The binder covers a patch of strands and flanking loops on an immunity protein 35 domain-containing protein from Alphaproteobacteria, where hydrophobic side chains mix with polar and charged ones.

Target: MTEDEARAAADSLLETMDKKGHRMAFVEAKASTRYPGEWNVIYDLFSPQGTLIDGPIVVIVDENSAEARLMEGP

Starting binder, an 87-residue minibinder: QRFIAKKPVKIGSRKFTINLAIDGDEVWVSATENTKNGPKVYRFKVKIEKDGISITEKVLINPSDESAEEIAKELIKEIEKIIDKLR

Computed backbone of the complex, before any changes:
């Protein structure tokens, strides 16, 4: 899986979400060194006014299935 | 370990919210202060080391601040404290 493919999978998950006028801005996609076969795709959340209101937001992508999920709190 | 954490911190009279995304020894960090003139954001990439942390990237995001380097140093100390509690 490439960085572009990992990003595309993460973008697809985020497109299913109601962002209420907010924007997810891509930061980077990086293969996890701790979890082989998984990718971290990092985004920032901006308000409609362009203010950073949340981040980092991380989408975890499985290299084999292309399944994506949000990183959650403890 | 893999999770998102959020922690309010104070540096002097200034209040920040530190957001961390942790994946093993790699950490993405954003520290945000809401001010009357808009938000000030400091971003760090952090590597967790055996005996501390190292800062692998530091980015100051909107707007500029004359005390930015001093605030960034204090934020790094707070980030290290947060990470030490998670060990």
């Amino acid at each position: 899986m490439t960085e572009d493919e990992a990003r595309a999978a993460a973008d697809s998950l985020l497109e299913t979400m109601d962002k209420k006028g907010h924007r997810m801005a891509f930061v980077e996609a990086k293969a996890s060194t701790r979890y082989p076969g998984e990718w971290n795709v990092i985004y920032d959340l901006f308000s409609p006014q362009g203010t950073l209101i949340d981040g980092p937001i991380v989408v975890i992508v499985d290299e084999n299935s292309a399944e994506a999920r949000l990183m959650e709190g403890p | 370990q893999r999770f998102i954490a959020k922690k309010p911190v104070k540096i002097g009279s200034r209040k920040f919210t530190i957001n961390l995304a942790i994946d093993g020894d790699e950490v993405w960090v954003s520290a945000t202060e809401n001010t009357k003139n808009g938000p000030k954001v400091y971003r760090f990439k952090v590597k967790i080391e055996k005996d501390g942390i190292s800062i692998t990237e530091k980015v100051l995001i909107n707007p500029s601040d004359e005390s930015a380097e001093e605030i960034a140093k204090e934020l790094i100390k707070e980030i290290e404290k947060i990470i030490d509690k998670l060990r």

The target's strands present Ile42, Val58 and Ile60 along with Glu28, Lys30, Glu38 and Asn40, while its loops supply Tyr35, Leu52, Pro56 and Met71. All structures and binding effects here are computed, not measured: they reflect a model's judgment of the interface. Every edit is to the binder and is made on the running best, initially the starting design.

## Round 1: R2K/A21W

Basically, R2K/A21W pushes predicted binding sharply downward. In the binder's first strand, Arg2 lies against the target's Tyr35, Ile60 and Met71 and forms a salt bridge with Glu38. In the second, Ala21 rests on the target's Pro56. The variant has no reliable placement, so crowding by tryptophan is only a guess.

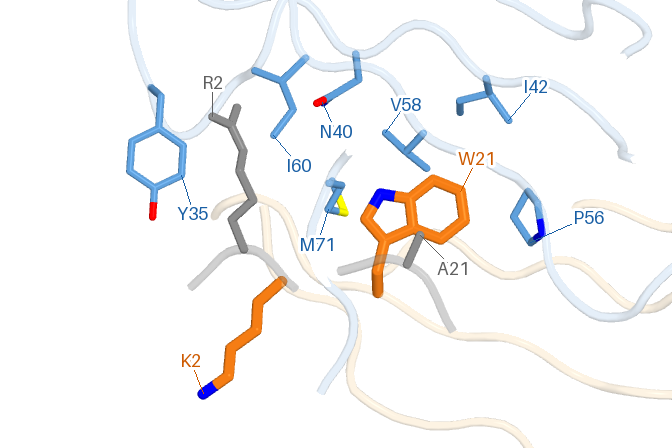
R2K/A21W near the target's Tyr35, Pro56 and Met71, with old side chains gray, new ones orange and target residues blue. Only one of the repeated predictions is pictured each time, with dashes for its possible hydrogen bonds; the discussion ignores those that don't recur across predictions.

## Round 2: R2K

Per the model, R2K alone probably lowers affinity for the target. Lysine keeps arginine's packing and salt bridge and adds a hydrogen bond to the target's Asn40, while the binder's Asp23 stops packing on that residue. The shift may matter, but the contacts offer no clear explanation.

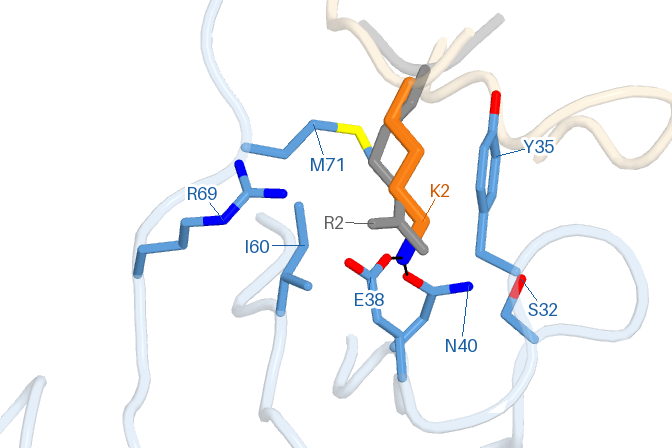
R2K with the target's Tyr35, Glu38 and Asn40.

## Round 3: A21M

Binding is modelled for A21M, and the result is a loss relative to the running best. Methionine trades Pro56 for the target's Asn40, Ile42, Val58 and Met71. That looks attractive, but the binder's Asp23 and Trp28 stop packing on Asn40, and Trp28 loses its hydrogen bond to the target's Glu28. The extra bulk seems to displace useful neighbors.

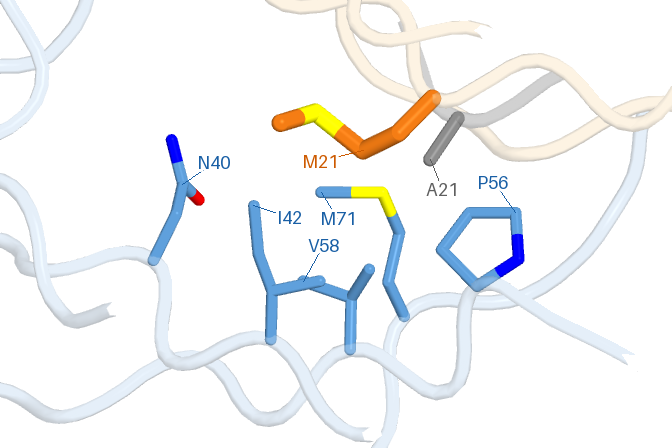
A21M with the target's Ile42, Pro56, Val58 and Met71.

## Round 4: I4V/S30M

Basically, I4V/S30M pushes predicted binding upward, and both edits carry forward. Valine preserves the binder's packing on the target's Met71 and Glu72, plus the backbone hydrogen bond with Glu72. In the binder's third strand, Ser30 only grazes the target's Gly55 and Pro56, whereas methionine settles against Leu52 and Gly55. A flexible hydrophobic side chain plausibly suits that loop, though neither edit is tested alone.

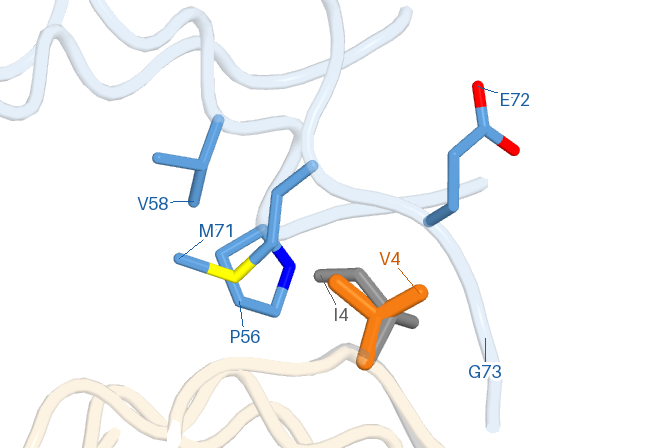
I4V with the target's Met71 and Glu72.

## Round 5: R2K/D23N/V59F

Per the model, R2K/D23N/V59F probably lowers affinity a great deal. Binder Asp23 hydrogen-bonds to the target's Ser32 and Asn40; neutral asparagine keeps Ser32 but loses Asn40. Lys2 reproduces arginine's contacts, and binder position 59 has no lasting target contact either way. Losing the carboxylate is a reasonable suspect, but R2K already costs something alone.

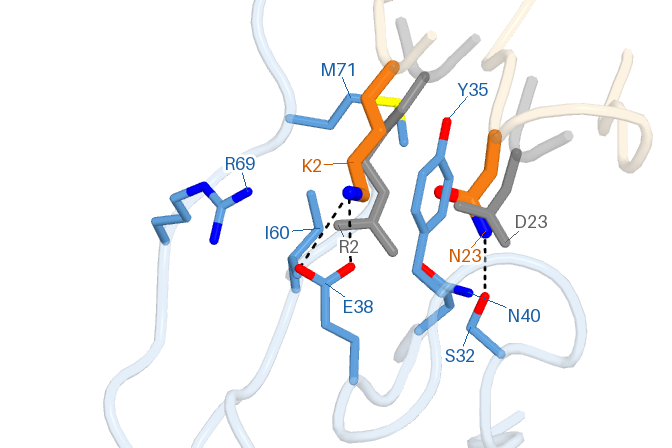
R2K and D23N with the target's Ser32, Tyr35, Glu38 and Asn40.

## Round 6: R2H/V4Y/W28I

For R2H/V4Y/W28I, computed binding shows a large loss against the running best. Histidine replaces the salt bridge to the target's Glu38 with a hydrogen bond. Tyrosine keeps the backbone link to Glu72 but loses valine's packing. Isoleucine still meets the target's Ile42 and Pro56, yet gives up tryptophan's contacts with Glu28 and Asn40. Any of these could contribute.

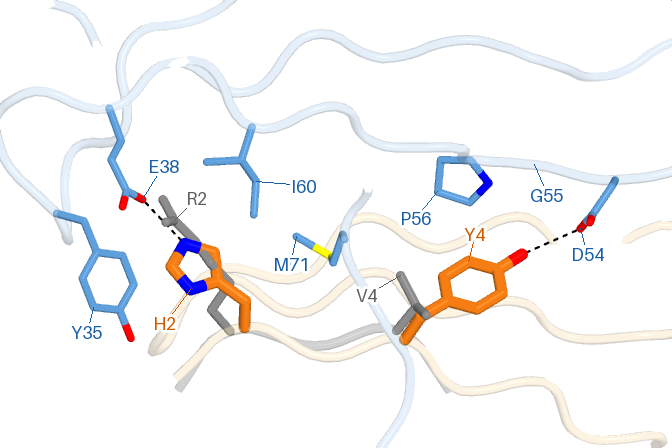
R2H and V4Y with the target's Tyr35, Glu38 and Met71.

## Round 7: W28Y/V41M

Basically, W28Y/V41M sends predicted binding downward. Like isoleucine, tyrosine retains the target's Ile42 and Pro56 but misses Glu28 and Asn40, suggesting that tryptophan's broad ring and NH donor fit particularly well. Binder Met41 touches the target's Leu52 as valine does, but binder Met30 loses that contact, so either edit could be responsible.

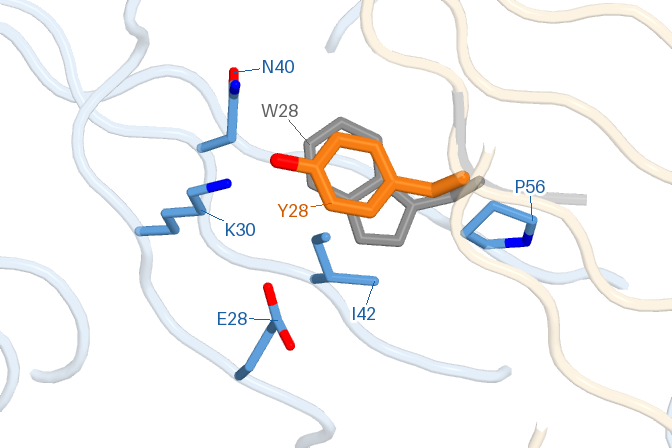
W28Y with the target's Glu28, Asn40, Ile42 and Pro56.

## Round 8: D23A

Per the model, D23A probably lowers affinity severely. Alanine cannot hydrogen-bond to the target's Ser32 or Asn40 and merely brushes Tyr35, Asn40 and Met71. Binder Arg2 also slips off Met71. Because this edit stands alone, it is good evidence that aspartate anchors this polar corner.

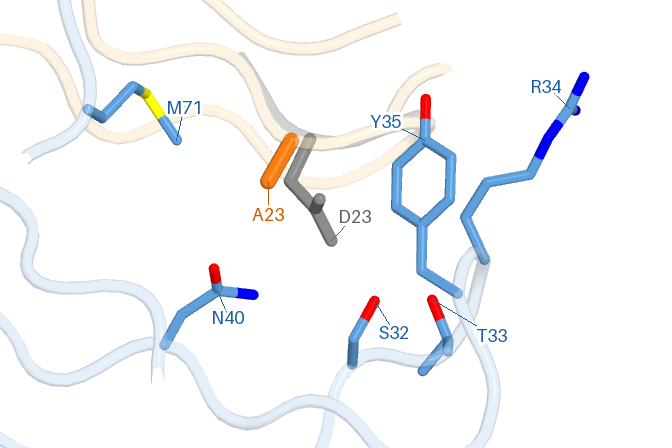
D23A with the target's Ser32, Tyr35 and Asn40.

## Round 9: R2Q/A5L/N37K

Modelled binding for R2Q/A5L/N37K shows a gain, making it the running best. Arginine pairs with the target's Glu38 but sits near the likewise positive Arg69. Neutral glutamine hydrogen-bonds to both and keeps Tyr35 and Ile60, though not Met71. Binder Asn19 also gains hydrogen bonds to the target's Asp54 and Gly55 backbone. Glutamine is the tempting explanation, since binder positions 5 and 37 make no persistent target contact, but indirect effects from them remain possible.

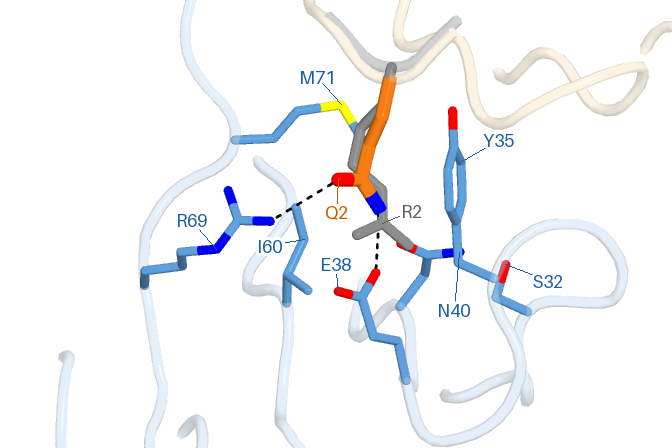
R2Q with the target's Tyr35, Glu38, Ile60 and Arg69.

## Round 10: Q2W/E26K

Basically, Q2W/E26K drives predicted binding far downward, leaving no dependable model of the complex. Tryptophan removes the amide linking the target's Glu38 and Arg69. Lysine reverses the charge of binder Glu26, which forms a salt bridge with the target's Lys30. Both poor fit and repulsion are plausible.

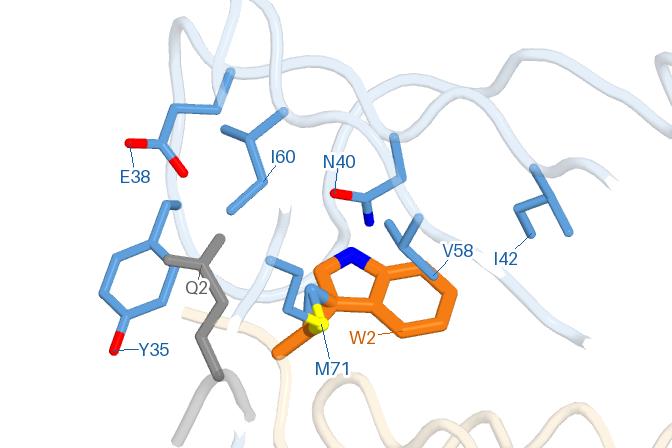
Q2W with the target's Tyr35, Glu38 and Ile60.

## Round 11: F3P

Per the model, F3P probably cuts affinity heavily. Binder Phe3 lies against the target's Pro74, while proline just skims Met71. Next door, binder Gln2 loses the target's Glu38, Ile60 and Arg69. Proline lacks both an aromatic ring and a backbone NH, so it may distort the strand as well as remove packing.

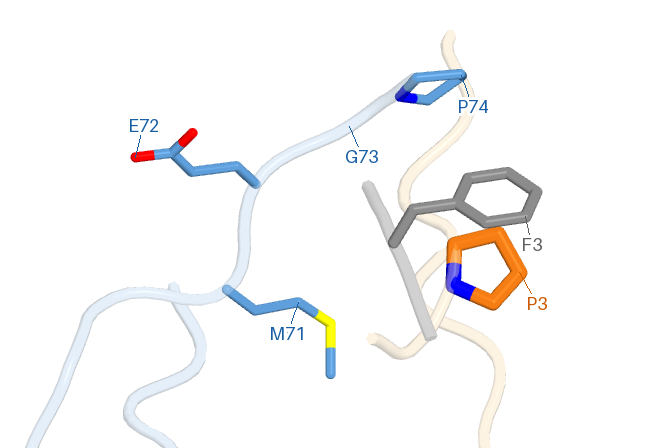
F3P with the target's Met71 and Pro74.

## Round 12: F3M/A21L/P39F

Binding is computed for F3M/A21L/P39F, and it falls well below the running best. Methionine also misses the target's Pro74, and binder Val4 loses its backbone bond to Glu72. Leucine leaves Pro56 for the target's Ile42, Val58 and Met71, echoing round 3. In the binder's fourth strand, phenylalanine swaps proline's contact with the target's Thr51 for Ile53. The first two edits look likelier causes, but remain entangled.

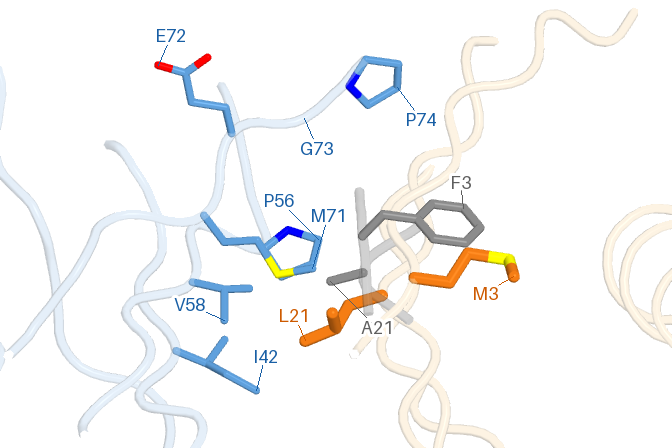
A21L and F3M with the target's Ile42, Val58, Met71 and Pro74.

## Round 13: N19L/A21M/P39H

Basically, N19L/A21M/P39H pushes expected binding steeply downward, and the model cannot place the binder with confidence. Leucine cannot make asparagine's hydrogen bonds to the target's Asp54 and Gly55, and A21M is already unfavorable on the starting design. The part played by histidine, replacing the proline against the target's Thr51, is unknown.

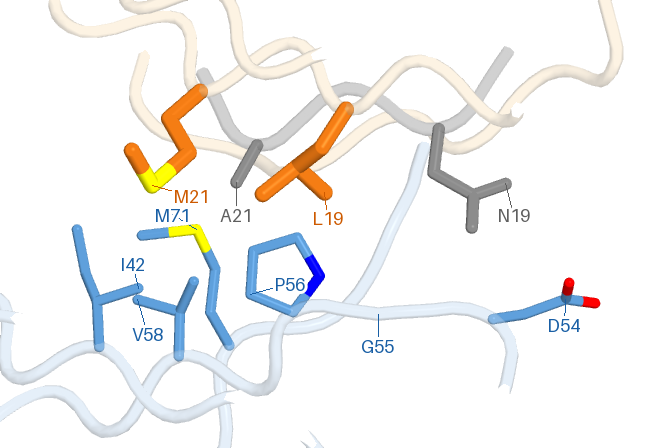
N19L and A21M with the target's Asp54, Gly55 and Pro56.

## Round 14: P39Y

Per the model, P39Y probably leaves affinity about where it is, so proline stays. Tyrosine keeps the target's Thr51 and adds Ile53 to no evident benefit. This position apparently has room for an aromatic ring, which hints that the other edits drive the losses in rounds 12 and 13.

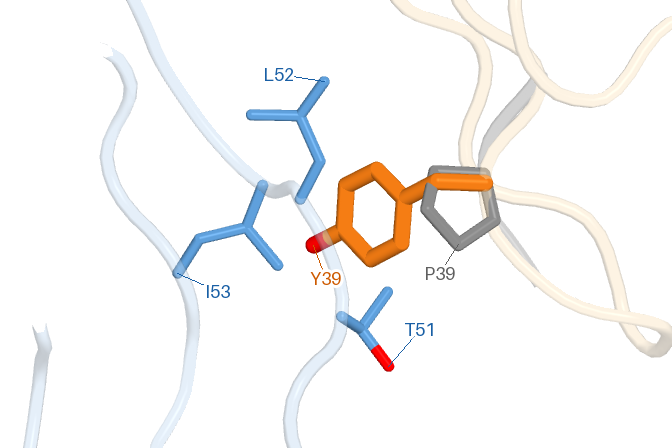
P39Y with the target's Thr51, Leu52 and Ile53.

## Round 15: A21E/M30R

Predicted binding for A21E/M30R shows a heavy loss, with no trustworthy binding geometry. Both edits put charge where nonpolar side chains sit: alanine on the target's Pro56, methionine on Leu52 and Gly55. Burying charge there is likely costly, though the blame cannot be divided.

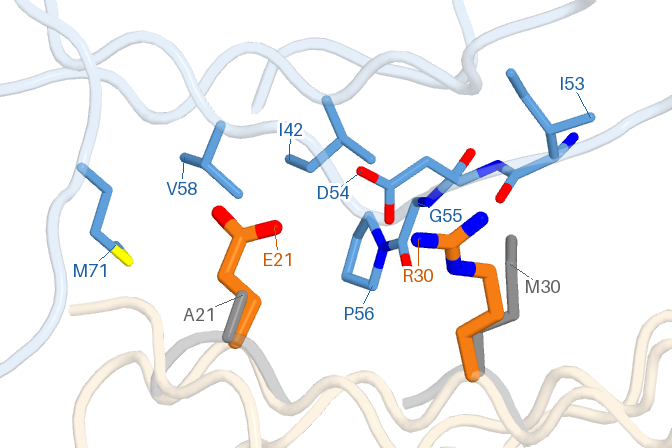
M30R and A21E, laid onto the earlier design's pose, with the target's Asp54, Gly55 and Pro56.

## Round 16: V4N/W28Y/M30R

Basically, V4N/W28Y/M30R takes predicted binding a long way down, again without a settled pose. Asparagine puts a polar group where valine meets the target's Met71, tyrosine replaces the ring that reaches Glu28 and Asn40, and arginine replaces methionine against Leu52. Several packing sites probably suffer together.

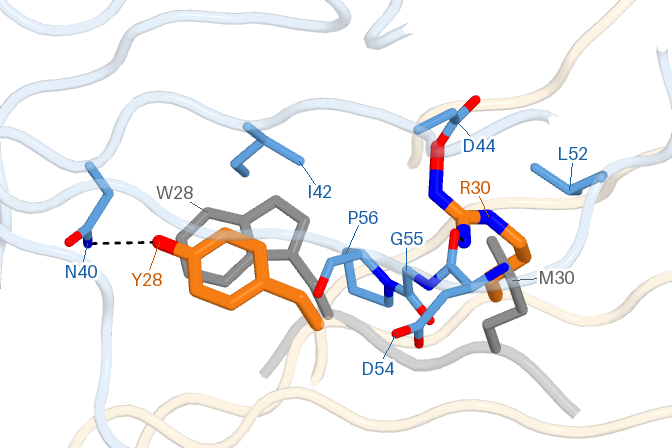
M30R and W28Y with the target's Asn40, Ile42, Leu52 and Pro56.

## Round 17: T32I

Per the model, T32I probably boosts affinity, and it carries forward. Binder Thr32, in the third strand, has no sustained target contact, and isoleucine only brushes the target's Ile53 and Asp54. Such light contact hardly explains the gain, although a hydrophobic, strand-favoring side chain might steady this region.

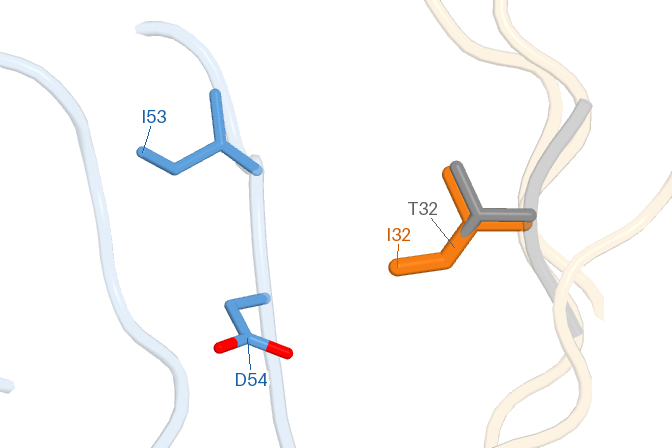
T32I with the target's Ile53 and Asp54.

## What this target wants

The best design overall carries R2Q/I4V/A5L/S30M/T32I/N37K and is predicted to bind far better than the start, with a confidently modelled interface.

Final binder: QQFVLKKPVKIGSRKFTINLAIDGDEVWVMAIENTKKGPKVYRFKVKIEKDGISITEKVLINPSDESAEEIAKELIKEIEKIIDKLR

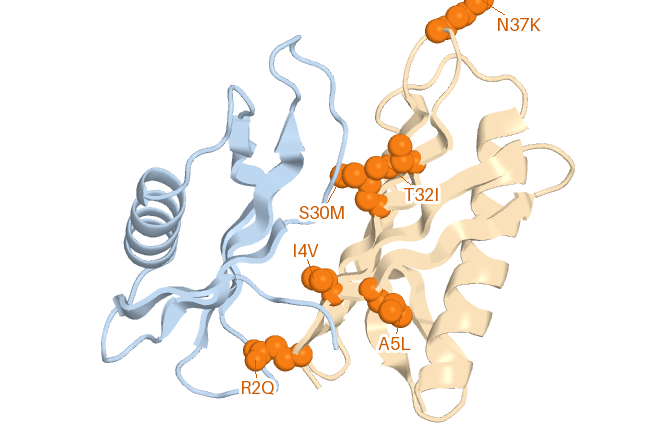
The final complex, with the target pale blue, the binder pale orange and side chains that differ from the start as orange spheres.

The predictions favor aspartate at binder position 23, hydrogen-bonding to the target's Ser32 and Asn40, and phenylalanine at 3, against Pro74. They favor a small residue at 21, over the target's Pro56, and isoleucine at 32. Single edits support each of these.

Combined edits point less firmly to glutamine at binder position 2, between the target's Glu38 and Arg69, and a branched hydrophobic residue at 4, with its backbone bonded to Glu72. They also suggest tryptophan at 28, spanning the target's Glu28, Asn40, Ile42 and Pro56, and methionine at 30, against Leu52. Binder Asn19 by the target's Asp54 and binder Glu26 opposite Lys30 look worth keeping, while position 39 accepts proline or tyrosine.

In the binder, the predictions argue against bulk at 21, lysine at 2, proline at 3, stripping the polar group from 23 and, more tentatively, charge at 21 or 30. Added hydrophobic contact appears to be a poor trade here when it disturbs the surrounding hydrogen bonds.